The target is a TPM domain-containing protein from the Bacteroidota/Chlorobiota group.

Target sequence: MTQKFLAKYLNDNDLKRIEEKISWVESKTSGEIKLCIKVTRGIYEDTLSPREIAVSEFFNLGMQNTKDRTGILIFILFDERKYEIIADEGIYEKIPEEKWRYVKEIIVNNFRNGNYCDGIIDVINEMGNMLIKEFPADGVNPDELSNEVVVK

Starting minibinder sequence: DDEDLIKLAKQIIQLAKDVSKVGNKELEKMFEELKDYFLKVVKFAKENGLDDEETRKKFEKKMKKAVKMIAKLREKIASNYIKKLLSEDWDFDD

Folding the sequences together gives this model.
């Protein structure tokens, strides 16, 4: 179900496609990847930077509690046109600077053209492939974070 | 209101756990300051009610400060655990 202002960016089919991509990635890795979307910031957040909001959501989602410190949060604040990508210590050092630049290009080029879903899926692919390469699945991750898109 | 205060209290309770994992005196002091301030916000809400617009605006300002204190503490904890953030605007028309 699409929240009130979210539909101008992502419809229910888009959210389903994104959730399927996250699920596929998490089936191939012991790491965690989550997407947190806010259309607008919260009533008490007007003095926070987008980074502060994203870090707060990282903690609210419990992502600091992964076994190998392998959580990746993709955070999008749509109406302000800001994004943050937070990678925990276990995976951060494995991501080359060129990959960070490429992810930036994906977001800027797609979001400027209104291709929000395709851009998000491409970012999940790039970050997910790093998780799969560095932390391939040995088994099921039943105690880790859910693969659902978090819309706030 | 009570729902917003309860939500913030839950974040503060979890934050106590996060702070204790680091074992840093500066973080512990910041956390105690947050606790003391949040208790003052709760006291303000109970003593003044929130039906009056002026009182409601003062409550919102106090809640914003508490949320900022939580965010700053989380950011300092993150600097011990989370090394790199990628942050950019995607809109060059603004």
């Amino acid at each position: 179900m699409t929240q009130k202002f979210l539909a101008k960016y992502l419809n229910d089919n888009d959210l389903k496609r994104i959730e399927e991509k996250i699920s596929w990635v998490e089936s191939k890795t012991s790491g965690e990847i989550k997407l947190c979307i806010k259309v607008t910031r919260g009533i008490y957040e007007d003095t926070l930077s987008p980074r502060e909001i994203a870090v707060s959501e990282f903690f609210n989602l419990g992502m600091q509690n992964t076994k190998d410190r392998t959580g990746i949060l993709i955070f999008i604040l749509f109406d302000e046109r800001k994004y943050e990508i937070i990678a925990d210590e276990g995976i951060y050092e494995k991501i080359p600077e060129e990959k960070w630049r490429y992810v930036k290009e994906i977001i800027v080029n797609n979001f400027r053209n209104g291709n929000y879903c395709d851009g998000i899926i491409d970012v999940i692919n790039e970050m997910g492939n790093m998780l799969i390469k560095e932390f391939p699945a040995d088994g099921v991750n039943p105690d880790e974070l859910s693969n659902e898109v978090v819309v706030k | 209101d009570d729902e917003d205060l309860i939500k913030l209290a839950k974040q503060i309770i979890q934050l106590a756990k996060d702070v204790s994992k680091v074992g840093n005196k500066e973080l512990e002091k910041m956390f105690e300051e947050l606790k003391d301030y949040f208790l003052k916000v709760v006291k303000f809400a109970k003593e003044n009610g929130l039906d009056d617009e002026e009182t409601r605006k003062k409550f919102e300002k106090k809640m914003k400060k508490a949320v900022k204190m939580i965010a700053k503490l989380r950011e300092k904890i993150a600097s011990n655990y989370i090394k790199k953030l990628l942050s950019e605007d995607w809109d060059f028309d603004d």

No binding measurements enter into what follows; every structure and every outcome is a prediction.

The first design carries K64R/L85Y/L86F. In the binder's third helix, Lys64 lies against target Tyr44 and forms a salt bridge with Asp46. In the binder's C-terminal tail, Leu85 touches target Arg51 and Ile86, while Leu86 touches target Tyr83, Ile85 and Trp100 and shares a backbone hydrogen bond with Ile85. The mutant is predicted to bind about as well as before, so the starting sequence remains the working design. Arg64 keeps the salt bridge, and both new rings settle on target Trp100, perhaps making up for the contacts the leucines had.

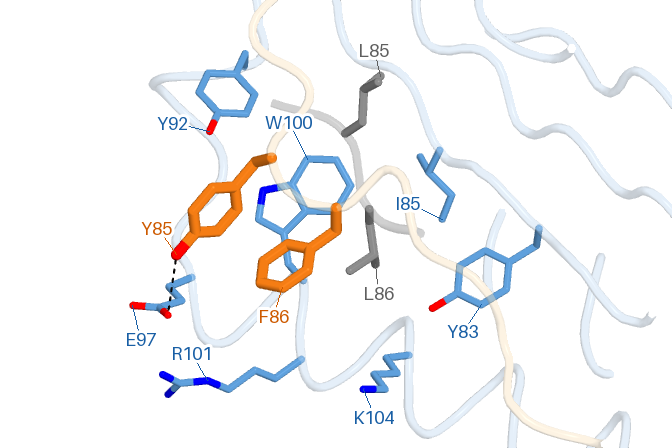
L85Y and L86F are shown near target Tyr83, Ile85 and Trp100, with old side chains in gray, new ones in orange and target residues in blue. Each close-up shows one of several predicted models, with close polar atoms joined by dashes; the text counts only contacts that most of the models share.

I82G/L86P alters the tail at Ile82, which rests on target Phe58 and Ile86, and at Leu86, which pairs with the target strand at Ile85. The predicted effect is a tighter hold on the target, and this becomes the working design. Gly82 only grazes target Glu89, and Pro86 only grazes target Glu84, so the contacts do not explain the gain. Glycine frees the backbone and proline restricts it; together they may favor a different path for the tail.

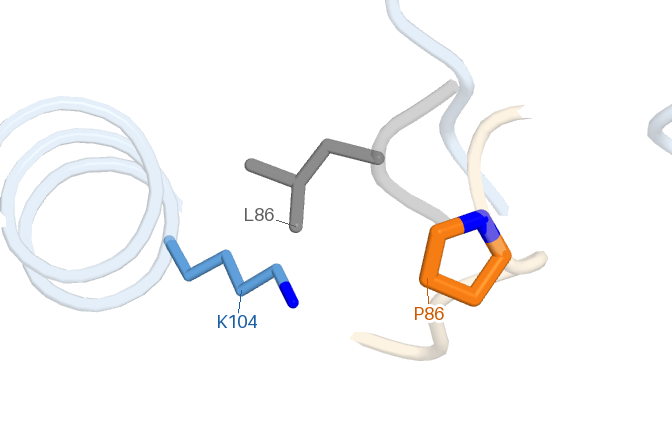
L86P is shown beside target Lys104, with the old binder laid onto the new pose.

The next design is E75V/Y81M/F92L. In the third helix, Glu75 forms a salt bridge with target Arg51 and Tyr81 leans on target Arg69; in the tail, Phe92 scarcely reaches target Arg112. Following these mutations, the modelled complex is about equally stable, and none is retained. Val75 lies against target Glu52 and Val55, Met81 stays on Arg69, and Leu92 meets Arg112 more fully. The added packing may balance the lost salt bridge.

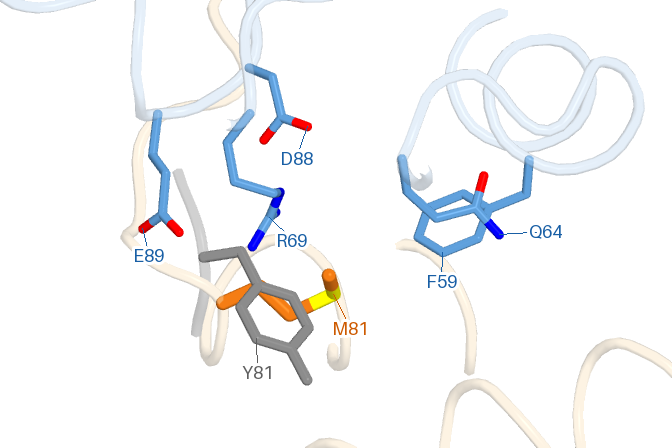
Y81M is shown with target Phe59, Gln64, Arg69, Asp88 and Glu89.

F92L is then made alone, replacing the ring that brushes target Arg112. Introducing it is expected to leave binding essentially intact, and the working design keeps Phe92. Leu92 hydrogen-bonds to Arg112 through its backbone, which suggests that the side chain matters little in this arrangement.

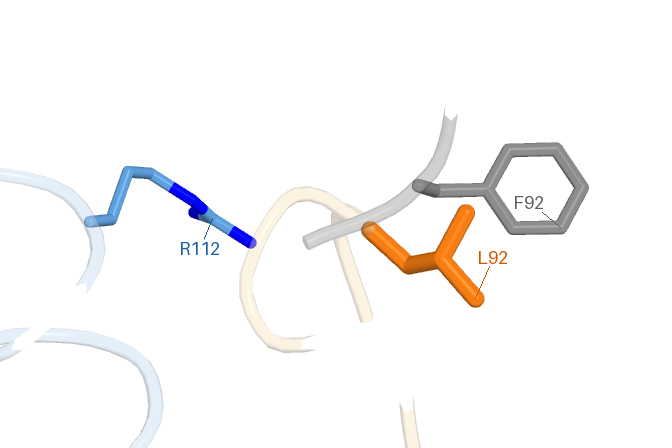
F92L is shown beside target Arg112.

Q11N/K64R/E88R spans the binder. Gln11, in the first helix, is at the edge of contact with target Asn60, and Lys64 engages target Tyr44 and Asp46. In the tail, Glu88 pairs its backbone with target Tyr83 and forms a salt bridge with target Lys104. Against the working design, this combination loses on predicted binding and is discarded. Asn11 and Arg64 behave much like their predecessors, although binder Val67 loses contact with target Leu48. Arg88 gives up the backbone pairing and puts a positive charge beside Lys104. Repulsion is a plausible cause, but this design does not isolate it.

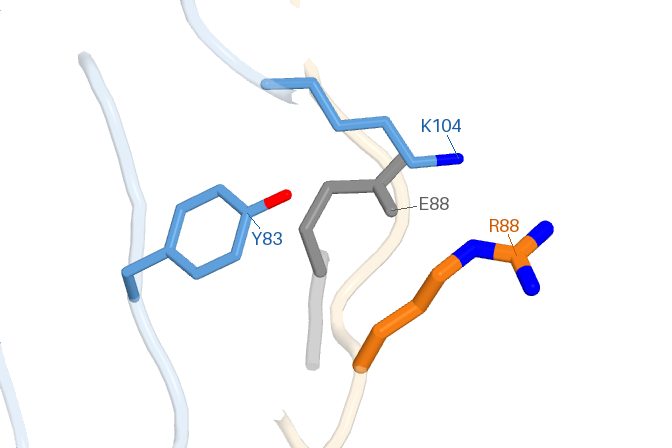
E88R is shown with target Tyr83 and Lys104.

W90K replaces a tail residue nestled in a largely hydrophobic target patch that includes Ile76, Phe78, Tyr83, Val108 and Phe111. The prediction is that binding stays about the same, and Trp90 is kept. Lys90 makes only a backbone hydrogen bond with target Tyr83, and binder Glu88 loses its salt bridge, but binder Phe92 moves onto target Phe78. The tail seems able to shift so that another aromatic residue partly fills the vacancy.

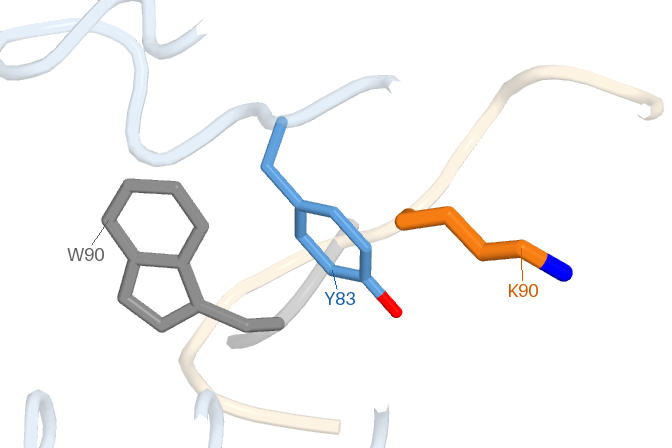
W90K is shown beside target Tyr83, with the old binder laid onto the new pose.

In Y81M/F92L/D94N, the binder residues replaced are Tyr81, which lies on target Arg69, Phe92, which skims target Arg112, and Asp94, which has no lasting partner. The binder ends up with much the same predicted affinity, so the working design stands. Met81 now lies among target Phe58, Phe59, Ile86 and Asp88, while Leu92 and Asn94 remain peripheral. Flexible, nonpolar methionine suits that surface, yet the extra contacts bring no evident benefit.

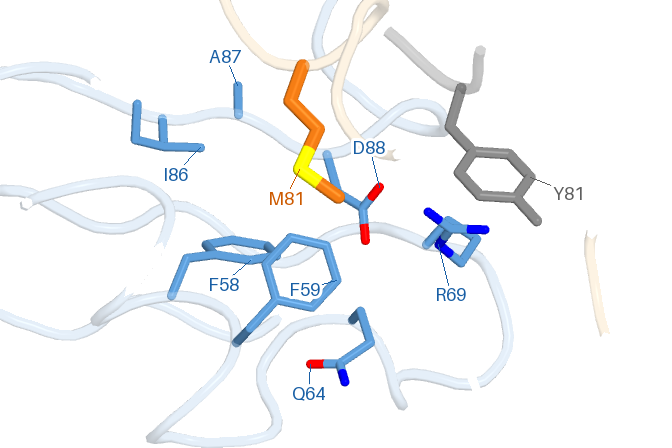
Y81M is shown among target Phe58, Phe59, Arg69, Ile86 and Asp88, with the old binder laid onto the new pose.

K83I/K84R/L85Q rewrites a continuous stretch of the tail. Lys83 forms a salt bridge with target Glu93, Lys84 lightly touches target Arg51 and Tyr92, and Leu85 sits against target Ile85, Ile86 and Trp100. The computed effect is a tighter hold, and all three mutations join the working design. Ile83 rests on target Phe58, Phe59 and Asp88; Arg84 pairs its backbone with target Ala87 and lies along Tyr92; Gln85 meets target Arg51 and Ile86. The third helix also gains contacts, with Glu75 on target Glu52 and Val55, and Ala78 on target Phe59. Covering the phenylalanines with isoleucine is a likely contributor, though the credit belongs to the set.

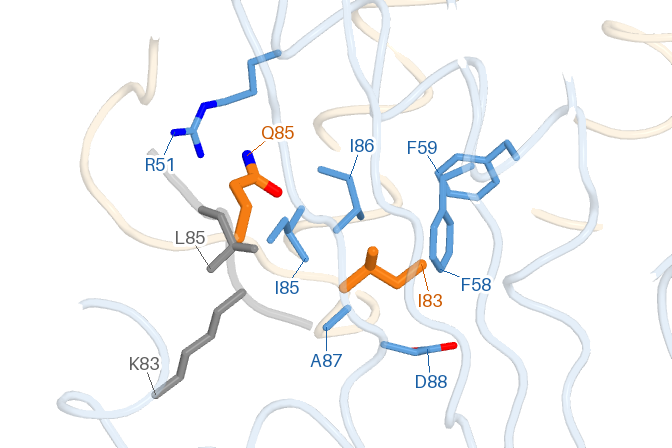
L85Q and K83I are shown with target Arg51, Phe58, Phe59, Ile86 and Asp88.

F92L returns in this new background, where binder Phe92 occupies the patch formerly held by Trp90. It touches target Ile76, Phe78, Tyr83 and Phe111 and pairs its backbone with target Arg81. Following the mutation, the complex is predicted to be about as stable, and Phe92 stays. Leu92 leaves the patch and just reaches target Lys104, while binder Gln85 gains a hydrogen bond to target Glu84. The contacts do not readily explain why the loss costs so little.

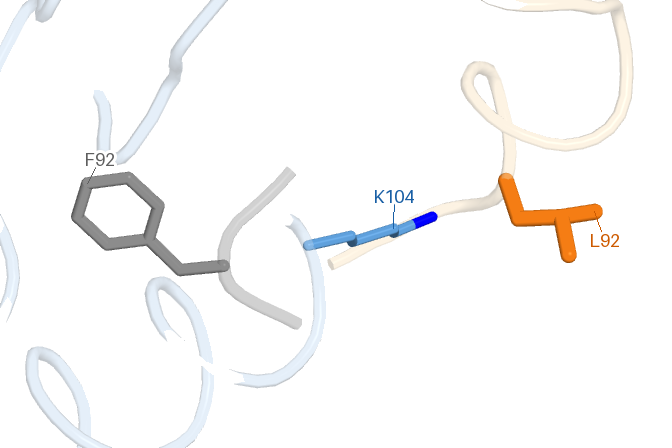
F92L is shown beside target Lys104, with the old binder laid onto the new pose.

E75R/F92K puts positive charges in place of Glu75, which lies on target Glu52 and Val55, and Phe92, in the hydrophobic patch. Introducing the pair lowers predicted binding, and it is set aside. Arg75 keeps the same neighbors, whereas Lys92 makes only glancing contact with target Arg112. Leucine also left the patch, without penalty, so vacating it is an incomplete explanation. The added charge at either position may be unwelcome near the target's arginines.

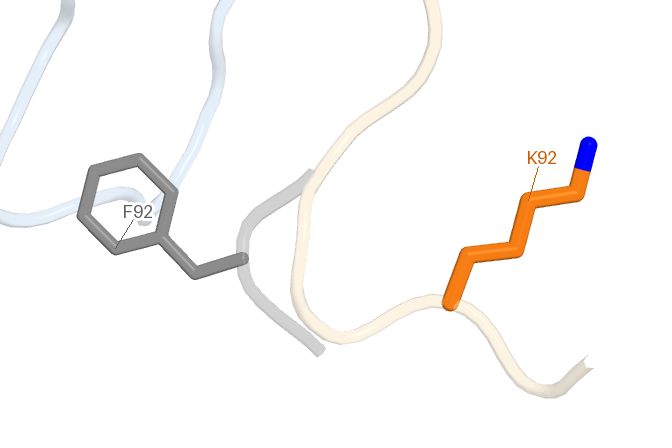
F92K is shown with the old binder laid onto the new pose and no target residue close enough to be drawn.

D93N removes the charge from a tail aspartate that forms a salt bridge with target Arg81. Against the working design, it roughly ties on predicted binding and is not adopted. Asn93 instead makes a backbone hydrogen bond to target Arg112. A salt bridge so near the chain end may be worth little, or the new bond may compensate.

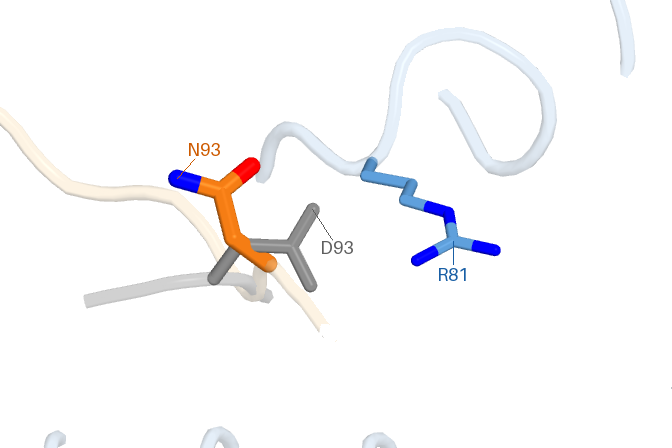
D93N is shown beside target Arg81.

Q85R changes the tail glutamine lying against target Arg51 and Ile86. The expectation is that binding is largely unchanged, and Gln85 remains. Arg85 keeps the same partners while bringing its charge close to that of Arg51. Its long side chain may preserve enough packing to offset the repulsion.

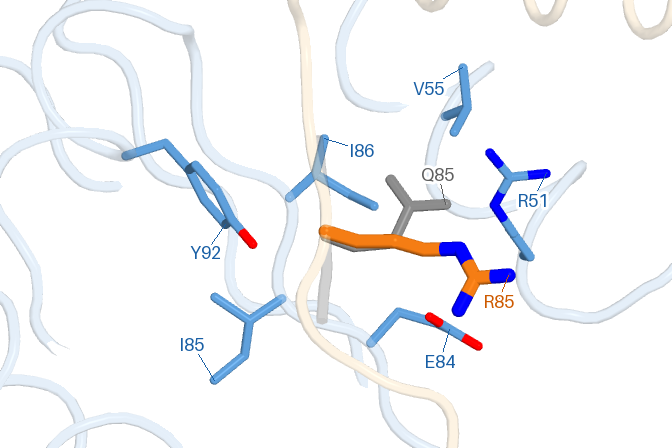
Q85R is shown with target Arg51, Glu84 and Ile86.

D18P/D93E alters distant parts of the binder. In the first helix, Asp18 touches target Phe59 and hydrogen-bonds to Gln64; in the tail, Asp93 pairs with target Arg81. The binder ends up with weaker predicted binding, and both mutations are dropped. Pro18 has no persistent target contact, binder Lys21 loses its hydrogen bond to target Asn65, and binder Tyr81 no longer rests on target Arg69. Glu93 only brushes target Arg112, but binder Asp94 takes over the salt bridge. Proline, which lacks the amide hydrogen a helix needs, is therefore the likelier cause.

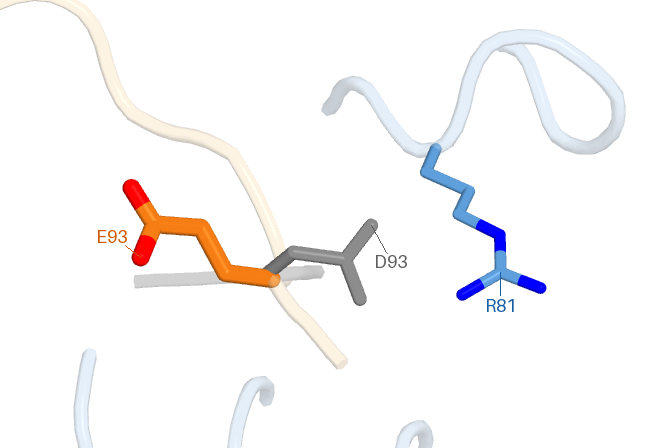
D93E is shown beside target Arg81.

E75V is now made alone, at the third-helix position where glutamate lies against target Glu52 and Val55. The modelled hold on the target becomes tighter, and Val75 enters the working design. Valine has the same neighbors, but probably offers Val55 a better nonpolar partner while removing a negative charge from beside Glu52. When it appeared earlier without a gain, it came with other mutations and replaced a glutamate that was paired with target Arg51, which may account for the difference.

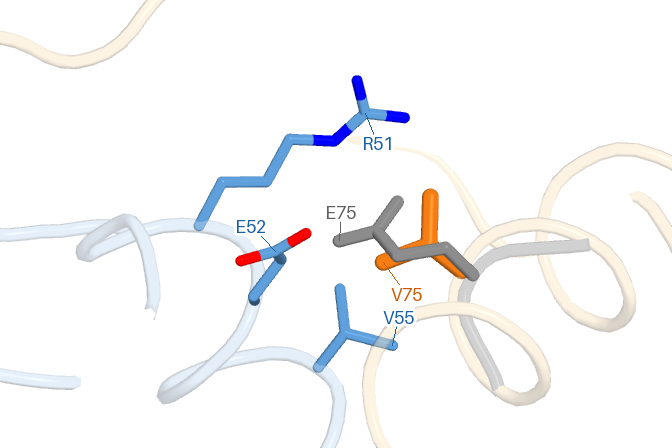
E75V is shown with target Arg51, Glu52 and Val55.

In F59L/K64R/I83K, the binder's own Phe59, in the third helix, hardly touches target Tyr44. Lys64 engages target Tyr44 and Asp46, and Ile83 covers target Phe58, Phe59 and Asp88. Following these mutations, the predicted complex is less stable, and the working design is unchanged. Leu59 makes no regular contact, and Arg64 keeps the salt bridge. Lys83 leaves the phenylalanines and merely grazes target Tyr92, while binder Tyr81, Gly82 and Arg84 lose their backbone hydrogen bonds to the target. This supports the idea that Ile83 anchors the segment, although the other mutations may contribute.

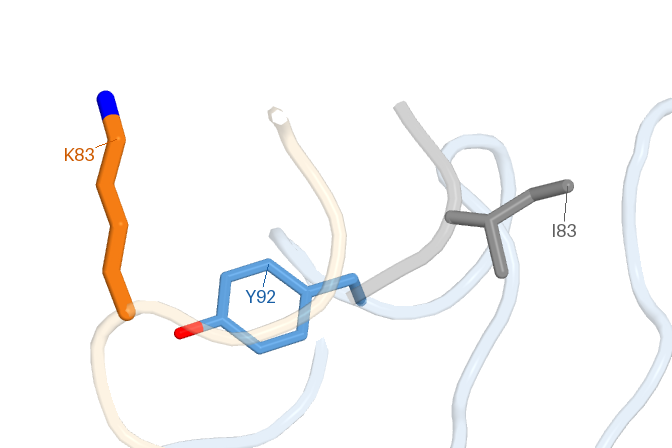
I83K is shown beside target Tyr92, with the old binder laid onto the new pose.

Q85D/D91E/F92L lies wholly in the tail. Gln85 hydrogen-bonds to target Arg51 and touches Ile86, Asp91 rests on target Lys82, and Phe92 fills the hydrophobic patch. Introducing the set leaves predicted binding about intact, and it is not carried forward. Asp85 forms a salt bridge with Arg51 but approaches the like charge of target Glu84. Glu91 barely reaches target Lys104, Leu92 moves onto target Tyr83, Lys104 and Val108, and binder Pro86 and Ser87 gain contacts. Gains and losses appear to cancel.

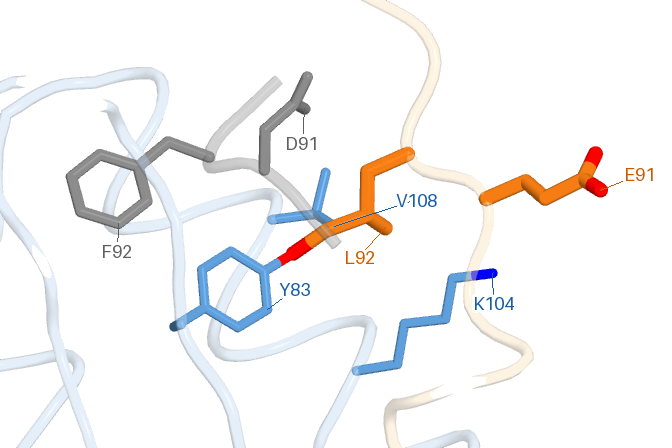
F92L and D91E are shown with target Tyr83, Lys104 and Val108, with the old binder laid onto the new pose.

The best design overall is thus E75V/I82G/K83I/K84R/L85Q/L86P. It is predicted to bind far better than the starting binder, and its interface is modelled with confidence.

Final sequence: DDEDLIKLAKQIIQLAKDVSKVGNKELEKMFEELKDYFLKVVKFAKENGLDDEETRKKFEKKMKKAVKMIAKLRVKIASNYGIRQPSEDWDFDD

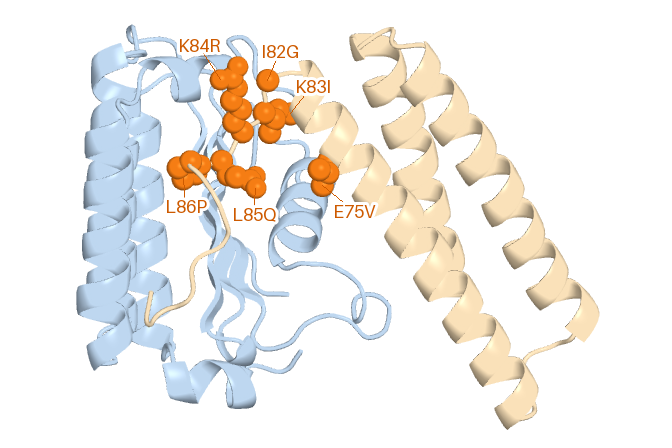
The whole final complex is shown with the target in pale blue, the binder in pale orange and the side chains that differ from the start as orange spheres.

For this target, the predictions favor a binder that combines a helical face with a closely fitted tail. In the third helix, nonpolar Met63, Val67 and Ala71 cover the target surface formed by Tyr44 and Leu48. Binder Lys64 and Lys68 supply positive charges for target Asp46 and Glu52, and binder Arg74 and Ile77 lie on target Phe59. From the first helix, polar Asp18 and Lys21 hydrogen-bond to target Gln64 and Asn65. Most of these positions were never varied, so their roles are inferred from the models. The clearest single preference is for a small nonpolar residue, valine, at binder position 75.

In the tail, the predictions favor glycine at 82 together with proline at 86, and a hydrophobic residue at 83 over target Phe58 and Phe59, with the neighboring backbone bonded to target Ala87 and Glu89. Binder position 85 accepts polar side chains of either charge. The far end of the tail is more forgiving than its contacts suggest: Phe92 fills a hydrophobic patch, but leucine serves about as well. The changes to avoid, each seen only alongside other mutations, are proline at binder position 18, lysine in place of Ile83, a positive charge facing target Lys104, and positive charges at binder positions 75 and 92 together.